The target is an ArnR1-like winged helix-turn-helix domain-containing protein from the TACK group.

Target sequence: MKYRSRTDITAQILEAANGGVTKTKIMYKAFLSYAQLKEYLTVLVENKLLEYIEGEQIYKTTDKGNRFLKIYNQIGEYVAPDLEK

Starting antibody Fv, numbered sequentially along each chain (H: heavy, L: light; target residues take no prefix): VH: DVQLQESGPSLVKPSQTLSLTCSVTGDSISRSYWSWIRKFPGNRLEYMGFVNGGGSTDYNPSLKSRISITRDTSKNQYYLDLNSVTTEDTATYYCANIPIEYWGQGTLVTVSA VL: DIVLTQSPATLSVTPGNSVSLSCRASQSVEDDLHWYQQKSHESPRLLIKYAKTLQSGIPSRFSGSGSGTDFTLSINSVETEDFGMYFCQQDNSELLTFGGGTKLEIK

Computed backbone of the complex, before any changes:
């Protein structure tokens, strides 16, 4: 029902993975199918926004990923006035 | 308080399609993941698959050729269709959310000629 | 498929004694392991989520421990209402699986 851009979904994944979480916890929090999750996790790890810690089987948002979130939130402030909150 | 309730036939003939409905109250199905789980004689539980509120699905590979899980957000219901059933599909069928916290009451479906 | 092996299959106990139920996974599930109780003629009830977190409304005599492949559900001082089936369940992978269950019965 509610449309989300690829950038919106990316932000949700990076927010969910701060501190390190398993892939299915990310899927639940970002409201994805397993197929969507696999595609996003692959791209985000390749672009170094997300880190996979193999020994612990968790995904963790990187410093680059957190800089992405900061920019994402700043852009949102320009086009979404506080009154909507 | 979220409640789930299964409905549908209790007896299905071999080769037919088993069709069940889960009615959800206390929350909107548009916001979560919704599953079907069955319990065979002998207490073995089997996850069958899910549909999420957006309509995305994921199915147990052992059932993938025969299963369909759909939803109707306007009725706050989701559905199980299991095609080409055999007596081995006799089980108690539960609906449940994911992460699994709330379970329906369960409905026994017997597959018999 | 991640296989969950529960042991023992049946555990007979006198009320007041403490018990431990085992669940072993065929590969690591990290902390994505959950415990359910099912009494006769009832639906399953969530007891412990994510290996160790007690679900709201569940008595504190229940506790969970473990991570990776070896998990334990402990019941301190079993009460008569605790008899029934106990299942572990994992959601570390796309295919959710359950253990075969442990029946807790009165000795």
């Amino acid at each position: 029902m509610k449309y989300r851009s690829r950038t919106d979904i990316t932000a949700q994944i990076l927010e969910a993975a701060n501190g390190g979480v398993t892939k299915t916890k990310i899927m639940y929090k970002a409201f994805l199918s397993y197929a969507q999750l696999k595609e996003y996790l692959t791209v985000l790890v390749e672009n170094k926004l997300l880190e996979y810690i193999e020994g612990e089987q968790i995904y963790k948002t990187t410093d680059k990923g957190n800089r992405f979130l900061k920019i994402y939130n700043q852009i949102g402030e320009y086009v979404a006035p506080d009154l909507e909150k | 308080d979220v409640q789930l309730q299964e409905s549908g036939p209790s007896l299905v003939k071999p080769s037919q399609t088993l069709s069940l409905t889960c009615s959800v109250t206390g929350d909107s199905i548009s916001r979560s993941y919704w599953s079907w789980i069955r319990k065979f004689p002998g207490n073995r539980l089997e996850y069958m698959g899910f549909v999420n509120g957006g309509g995305s699905t994921d199915y147990n590979p052992s059932l993938k050729s025969r299963i369909s899980i759909t939803r109707d957000t306007s009725k706050n219901q989701y559905y199980l269709d299991l095609n080409s059933v055999t007596t081995e599909d006799t089980a108690t069928y539960y609906c449940a959310n994911i992460p699994i916290e709330y379970w329906g009451q369960g409905t026994l479906v017997t597959v018999s000629a | 498929d991640i296989v969950l092996t529960q042991s023992p299959a049946t555990l007979s106990v006198t009320p007041g004694n403490s018990v431990s139920l085992s669940c072993r996974a065929s590969q690591s599930v990290e902390d994505d392991l959950h415990w359910y109780q099912q009494k006769s003629h009832e639906s399953p009830r969530l007891l412990i989520k994510y290996a160790k977190t007690l679900q709201s409304g569940i008595p504190s005599r229940f506790s969970g421990s473990g991570s990776g492949t070896d998990f334990t559900l402990s019941i301190n001082s079993v009460e008569t209402e605790d008899f029934g089936m106990y299942f572990c369940q994992q959601d570390n992978s796309e295919l959710l699986t359950f253990g075969g269950g442990t029946k807790l019965e009165i000795k």

Every structure and binding effect here is a computational prediction, not a measurement.

H:Pro99 packs against target Tyr28 and L:Asp31 forms a salt bridge with Lys25, while H:Ser30 and L:Ser28 only graze Phe31 and Gln57. Is the H:S30R/H:P99N/L:S28R/L:D31P variant predicted to be a poorer binder than the starting design?

Yes, far poorer, with no reliable pose. Proline cannot pair with lysine's charge, which may contribute.

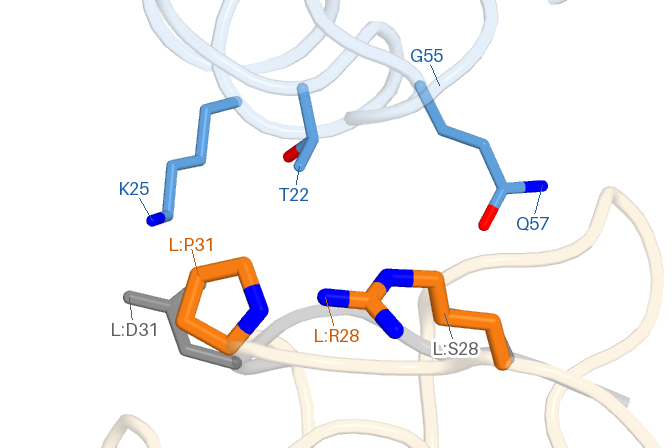
L:D31P and L:S28R overlaid on the earlier pose near Lys25 and Gln57, with old side chains gray, new ones orange and target residues blue. In every panel, a dashed line is a polar contact in that particular model; the text goes by what most predictions agree on, which may be fewer bonds.

L:Tyr50 rests on Lys25 and L:Glu94 on Tyr34; H:Gly54 and L:Ser93 skim Phe31 and Thr24. Is H:G54R/L:Y50H/L:S93H/L:E94Q tolerated without loss of predicted affinity?

No, much is lost, and the binder cannot be placed confidently. The smaller histidine may cover Lys25 less well than tyrosine.

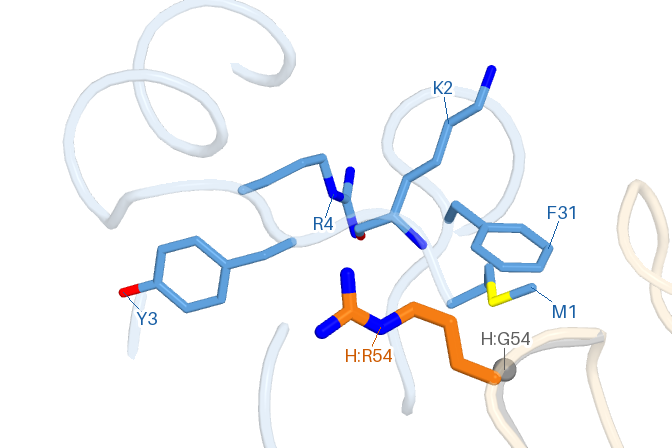
H:G54R overlaid on the earlier pose near Phe31 and target residues Met1 to Arg4.

H:Asn52, in CDR-H2, packs against Phe31. Is predicted binding gained or reduced with H:N52Q?

Sharply reduced. Glutamine keeps the amide and adds just a methylene, but no dependable pose emerges to explain the drop.

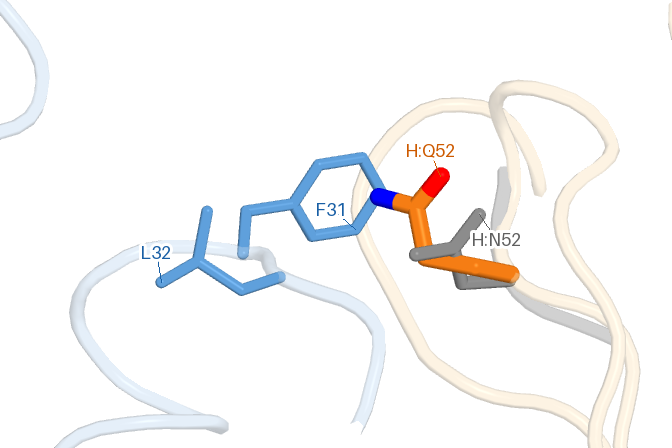
H:N52Q overlaid on the earlier pose beside Phe31 and Leu32.

L:Glu30 lies against Thr22 and Ile58, and L:Tyr50 against Lys25. L:Ser28 brushes Gln57, as does L:Asn92, which also skirts Thr22 to Thr24. Is L:S28T/L:E30K/L:Y50E/L:N92G likely to harm binding?

Yes, severe harm is predicted, and the pose is uncertain. Losing the ring over Lys25, or adding positive charge nearby, could be responsible.

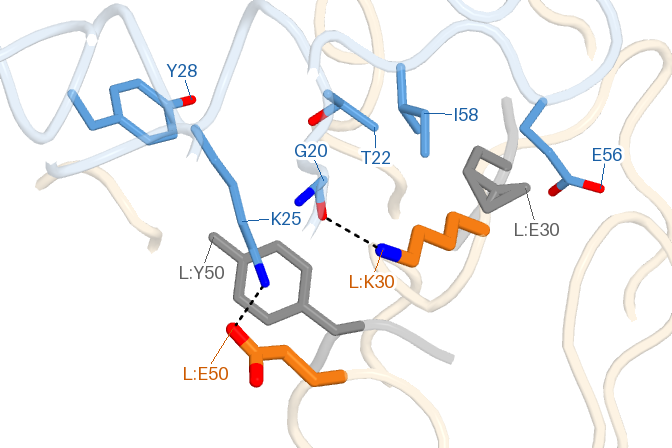
L:E30K and L:Y50E with Thr22, Lys25 and Ile58.

L:Glu94 packs on Tyr34, while H:Asp58 has slight contact with that ring and H:Arg31 with Phe31. Is H:R31S/H:D58Y/L:E94R expected to bind more poorly than the running best?

Yes, much more poorly, without a trustworthy pose. Replacing both acids near Tyr34 with bulkier residues may upset that patch.

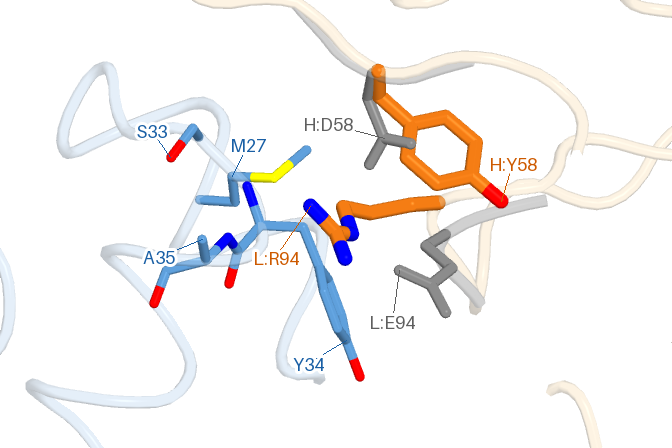
L:E94R and H:D58Y overlaid on the earlier pose around Tyr34.

H:Arg31 grazes Phe31, H:Asn52 packs against it, and H:Ile98 in CDR-H3 sits on Tyr28. Is H:R31S/H:N52Q/H:I98Q tolerated without loss of modelled affinity?

Yes, and predicted affinity even improves, making this the running best. H:Gln52 hydrogen-bonds to the Phe31 backbone and H:Gln98 to Tyr28, both keeping their packing. H:Ser31 stays peripheral, and L:Asp91 stops packing on Tyr28. The amides plausibly suit aromatic residues that also offer polar partners. Since H:N52Q fares badly alone, its value seems to depend on the accompanying swaps.

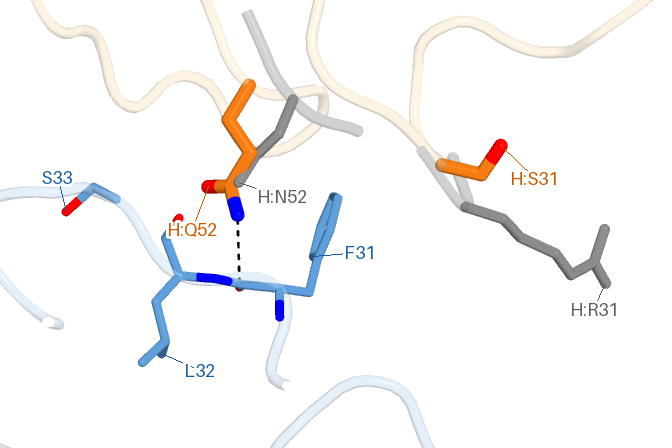
H:N52Q and H:R31S beside Phe31, Leu32 and Ser33.

L:Asp31, in CDR-L1, pairs with the positive charge of Lys25. Is computed binding gained or reduced with L:D31Q?

Greatly reduced. The glutamine packs on Thr22 and bonds to the Glu56 backbone, and L:Glu30 picks up Gln57. But the salt bridge is gone, as are those from L:Asp32 to Lys25 and L:Glu94 to Lys38. This lone swap suggests that the acid anchors the wider light-chain interface.

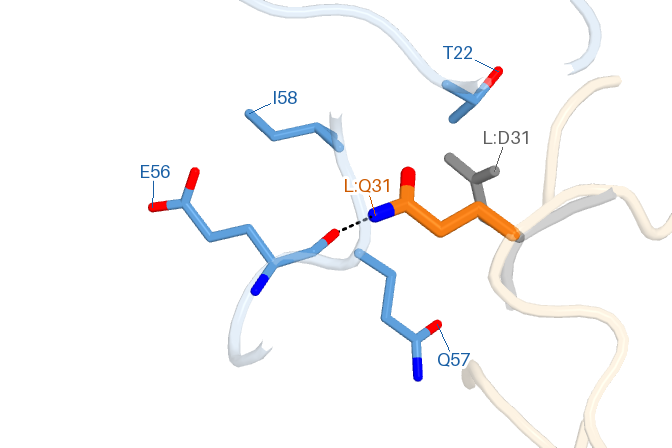
L:D31Q near Thr22, Glu56 and Gln57, with the old binder overlaid on the new pose.

H:Gln98 bonds to and packs on Tyr28, H:Asp58 leans on Tyr34, and H:Ser32 and L:Gln27 skim Phe31 and Gln57. Is H:S32L/H:D58R/H:Q98L/L:Q27L likely to be harmful to binding?

Yes, likely very harmful, and no convincing pose is found. Leucine cannot supply the hydrogen bond to Tyr28, though any of these swaps could contribute.

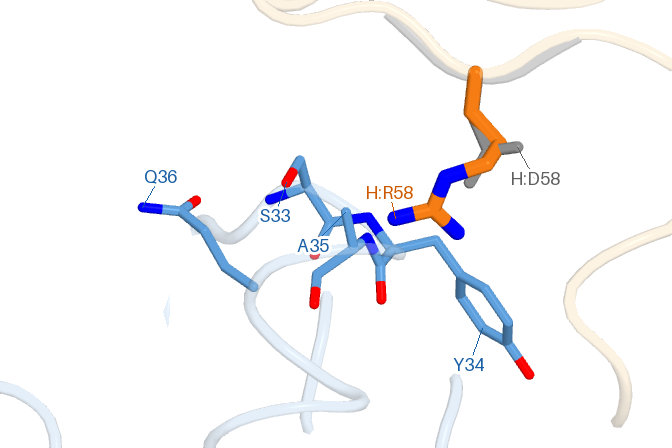
H:D58R overlaid on the earlier pose near Ser33 to Gln36.

H:Gln98 and L:Asp91 both hydrogen-bond to Tyr28. L:Asp91 also holds Thr24 by packing and a backbone bond, and H:Gly53 brushes Phe31. Is H:G53P/H:Q98H/L:D91T a poorer predicted binder than the running best?

Yes, by a wide margin, and its placement is unreliable. Proline may distort CDR-H2, or the new side chains may miss Tyr28's hydroxyl.

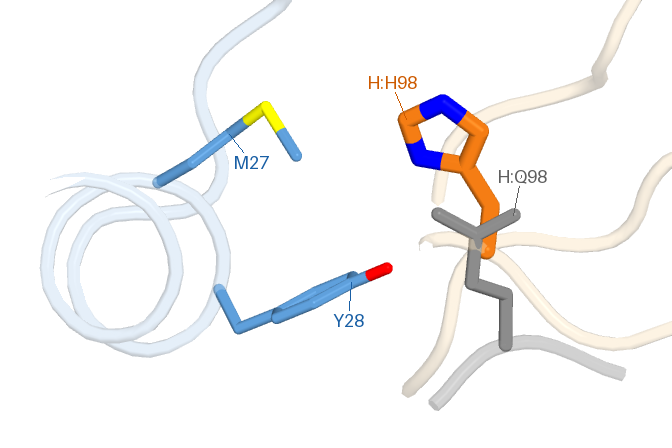
H:Q98H beside Met27 and Tyr28.

L:Glu30, in CDR-L1, packs against Thr22. Is L:E30S tolerated without loss of predicted affinity?

Yes, it even brings a predicted gain and becomes the running best. Serine only grazes Thr22, Glu56 and Gln57, and L:Asn92 loses its backbone bond to Thr24. The contacts do not explain the gain, though removing an acid near Glu56 may ease repulsion.

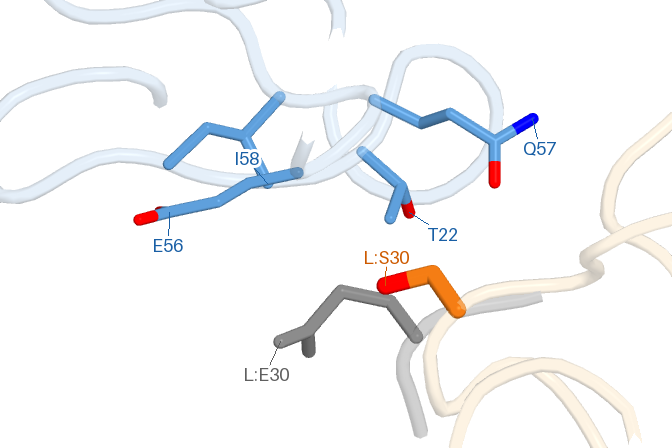
L:E30S among Thr22, Glu56, Gln57 and Ile58.

H:Ser31 and H:Gly53 skirt Phe31, H:Pro99 packs on Tyr28, and L:Asp31 pairs with Lys25. Is modelled binding gained or reduced with H:S31R/H:G53I/H:P99K/L:D31N?

Heavily reduced, with no credible pose. Asparagine keeps aspartate's shape without its charge, which fits the idea that Lys25 needs an acid here.

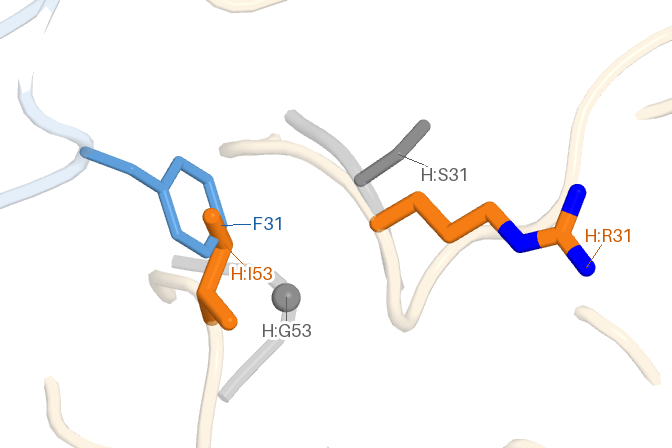
H:G53I and H:S31R overlaid on the earlier pose beside Phe31.

L:Glu94 packs on Tyr34 and salt-bridges Lys38. L:Asn92 lightly touches Thr22 to Thr24 and Gln57, and H:Ser32 skims Phe31. Is H:S32W/L:N92Q/L:E94W likely to harm binding?

Yes, a large loss is predicted. Yet L:Gln92 packs on Thr22 and Gln57 and bonds to Gln57 and Thr24, while L:Trp94 keeps Tyr34 and gains a backbone bond to Thr24. H:Trp32 remains marginal. The added contacts do not explain the result; losing the Lys38 pairing may matter more.

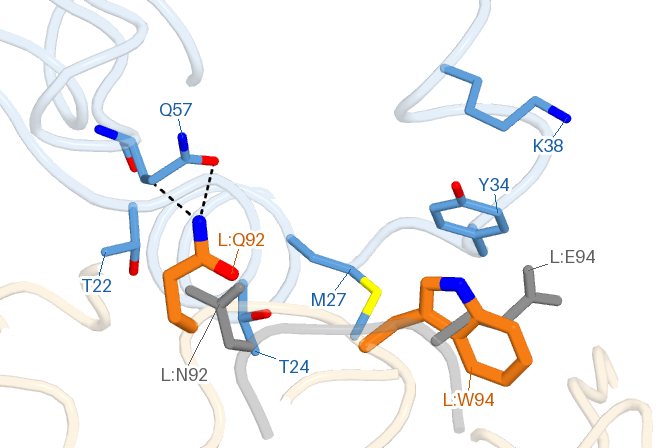
L:N92Q and L:E94W with Thr24, Tyr34, Lys38 and Gln57.

L:Ser28 hydrogen-bonds to Gln57. H:Ser31 and H:Gly54 graze Phe31, the glycine also Met1, and L:Ser93 grazes Thr24. Is H:S31I/H:G54L/L:S28Q/L:S93G expected to be a poorer binder than the running best?

Yes, poorer. H:Leu54 packs on Met1 and Phe31, while H:Ile31 and L:Gly93 make little contact. L:Gln28 trades the Gln57 bonds for packing and a bond to the Gly55 backbone, possibly a poor exchange.

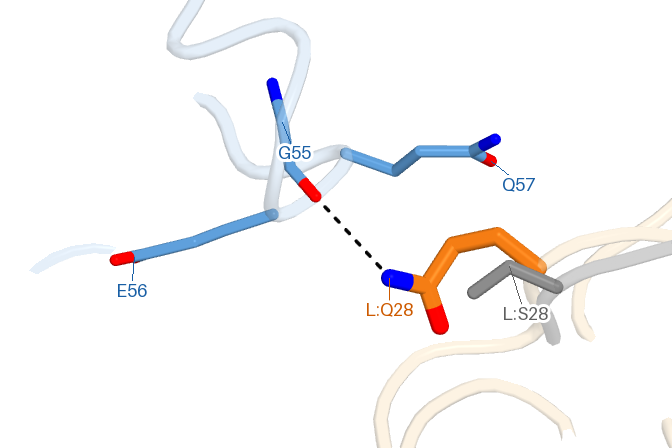
L:S28Q beside Gly55, Glu56 and Gln57.

H:Asp58 and L:Glu94 flank Tyr34, the latter also pairing with Lys38, and H:Gln98 bonds to Tyr28. Is H:D58Y/H:Q98I/L:E94M tolerated without loss of computed affinity?

No, predicted affinity falls. The new residues still pack on those tyrosines, and L:Met94 adds Met27, but the Tyr28 hydrogen bond and Lys38 salt bridge disappear. Hydrophobic contact apparently does not make up for them.

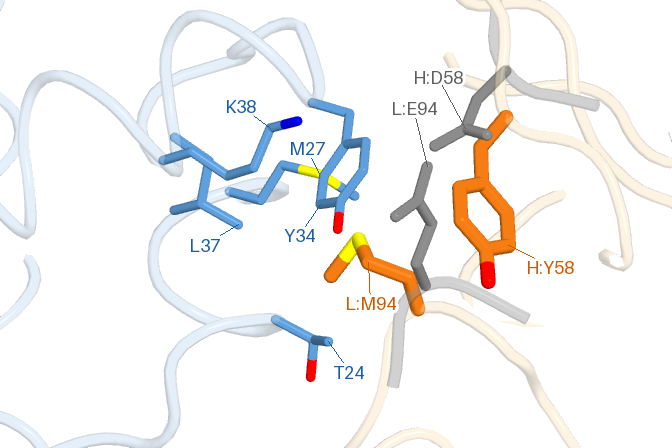
L:E94M and H:D58Y around Met27, Tyr34 and Lys38.

H:Gln52 bonds to and packs on Phe31, and L:Asp91 does likewise with Thr24. L:Asp31 pairs with Lys25, and L:Val29 brushes Gln57. Is predicted binding gained or reduced with H:Q52Y/L:V29L/L:D31N/L:D91G?

Strongly reduced. H:Tyr52 spreads over Phe31 to Ser33 and bonds to Gln36, but loses the Phe31 backbone bond. L:Gly91 keeps only its backbone bond, and L:Leu29 stays marginal. Neither L:Asn31 nor L:Asp32 pairs with Lys25, and L:Asp32 shifts from Thr22 to Thr24, again suggesting that the charge anchor matters.

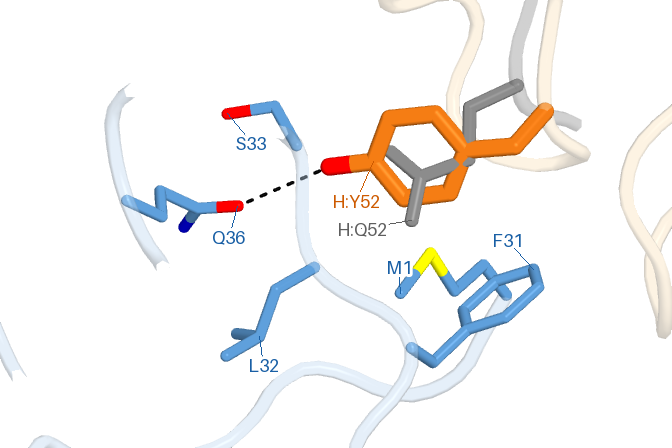
H:Q52Y with Phe31, Leu32, Ser33 and Gln36.

L:Asp32 bonds to and packs on Thr22 while pairing with Lys25. L:Asp91 holds Thr24, L:Ser28 bonds to Gln57, and H:Asp58 rests on Tyr34. Is H:D58S/L:S28G/L:D32E/L:D91S likely to be harmful to binding?

No, likely beneficial, and it becomes the running best. L:Glu32 keeps the aspartate's interactions and also packs on Thr24. L:Gly28 and L:Ser91 retain their backbone bonds, while H:Ser58 only skims Tyr34. The longer acid may fit well beside a smaller residue 91, but no swap is tested alone.

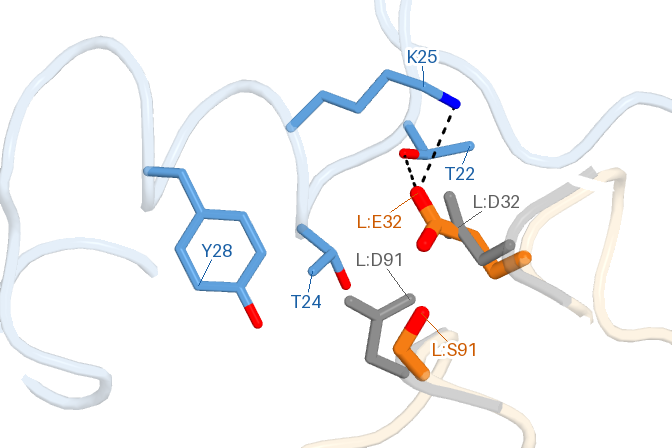
L:D32E and L:D91S with Thr22, Thr24, Lys25 and Tyr28.

The best design overall carries H:R31S/H:N52Q/H:D58S/H:I98Q and L:S28G/L:E30S/L:D32E/L:D91S. It has a confidently modelled interface and is predicted to bind far better than the start.

Final sequence: VH: DVQLQESGPSLVKPSQTLSLTCSVTGDSISSSYWSWIRKFPGNRLEYMGFVQGGGSTSYNPSLKSRISITRDTSKNQYYLDLNSVTTEDTATYYCANQPIEYWGQGTLVTVSA VL: DIVLTQSPATLSVTPGNSVSLSCRASQGVSDELHWYQQKSHESPRLLIKYAKTLQSGIPSRFSGSGSGTDFTLSINSVETEDFGMYFCQQSNSELLTFGGGTKLEIK

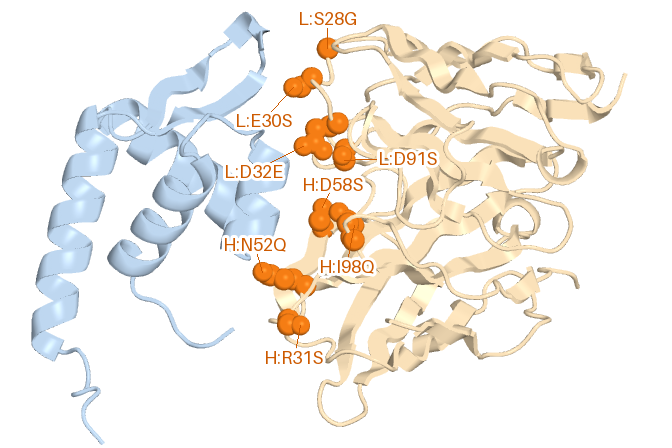
The final complex, with the target pale blue, the binder pale orange and side chains that differ from the start as orange spheres.

What does this target want from a binder?

The predictions favor acids at L:31 and L:32 facing helical Lys25, with L:Tyr50 packed against it. On the aromatic patch, they favor glutamines that both pack and hydrogen-bond, H:Gln52 at Phe31 together with H:Gln98 at Tyr28. Alongside them, H:Pro99 rests on Tyr28, and the unchanged H:Tyr33 spans Met27, Tyr28, Phe31 and Leu32, bonding to the target's backbone. H:Phe50 and L:Glu94 cover Tyr34.

Small residues suit L:30, where serine ends up bonded to the Glu56 backbone. They also work at L:28 and L:91, which bond to Gln57 and Thr24 through their own backbones, though that evidence comes from combined swaps.

The clearest thing to avoid is neutralizing L:Asp31. Candidates that replace L:Tyr50, L:Glu94 or H:Pro99, or enlarge H:Gly53 or H:Gly54, also fare worse, always with other swaps present. Extra packing is no promise of better predicted binding when it costs a salt bridge or hydrogen bond.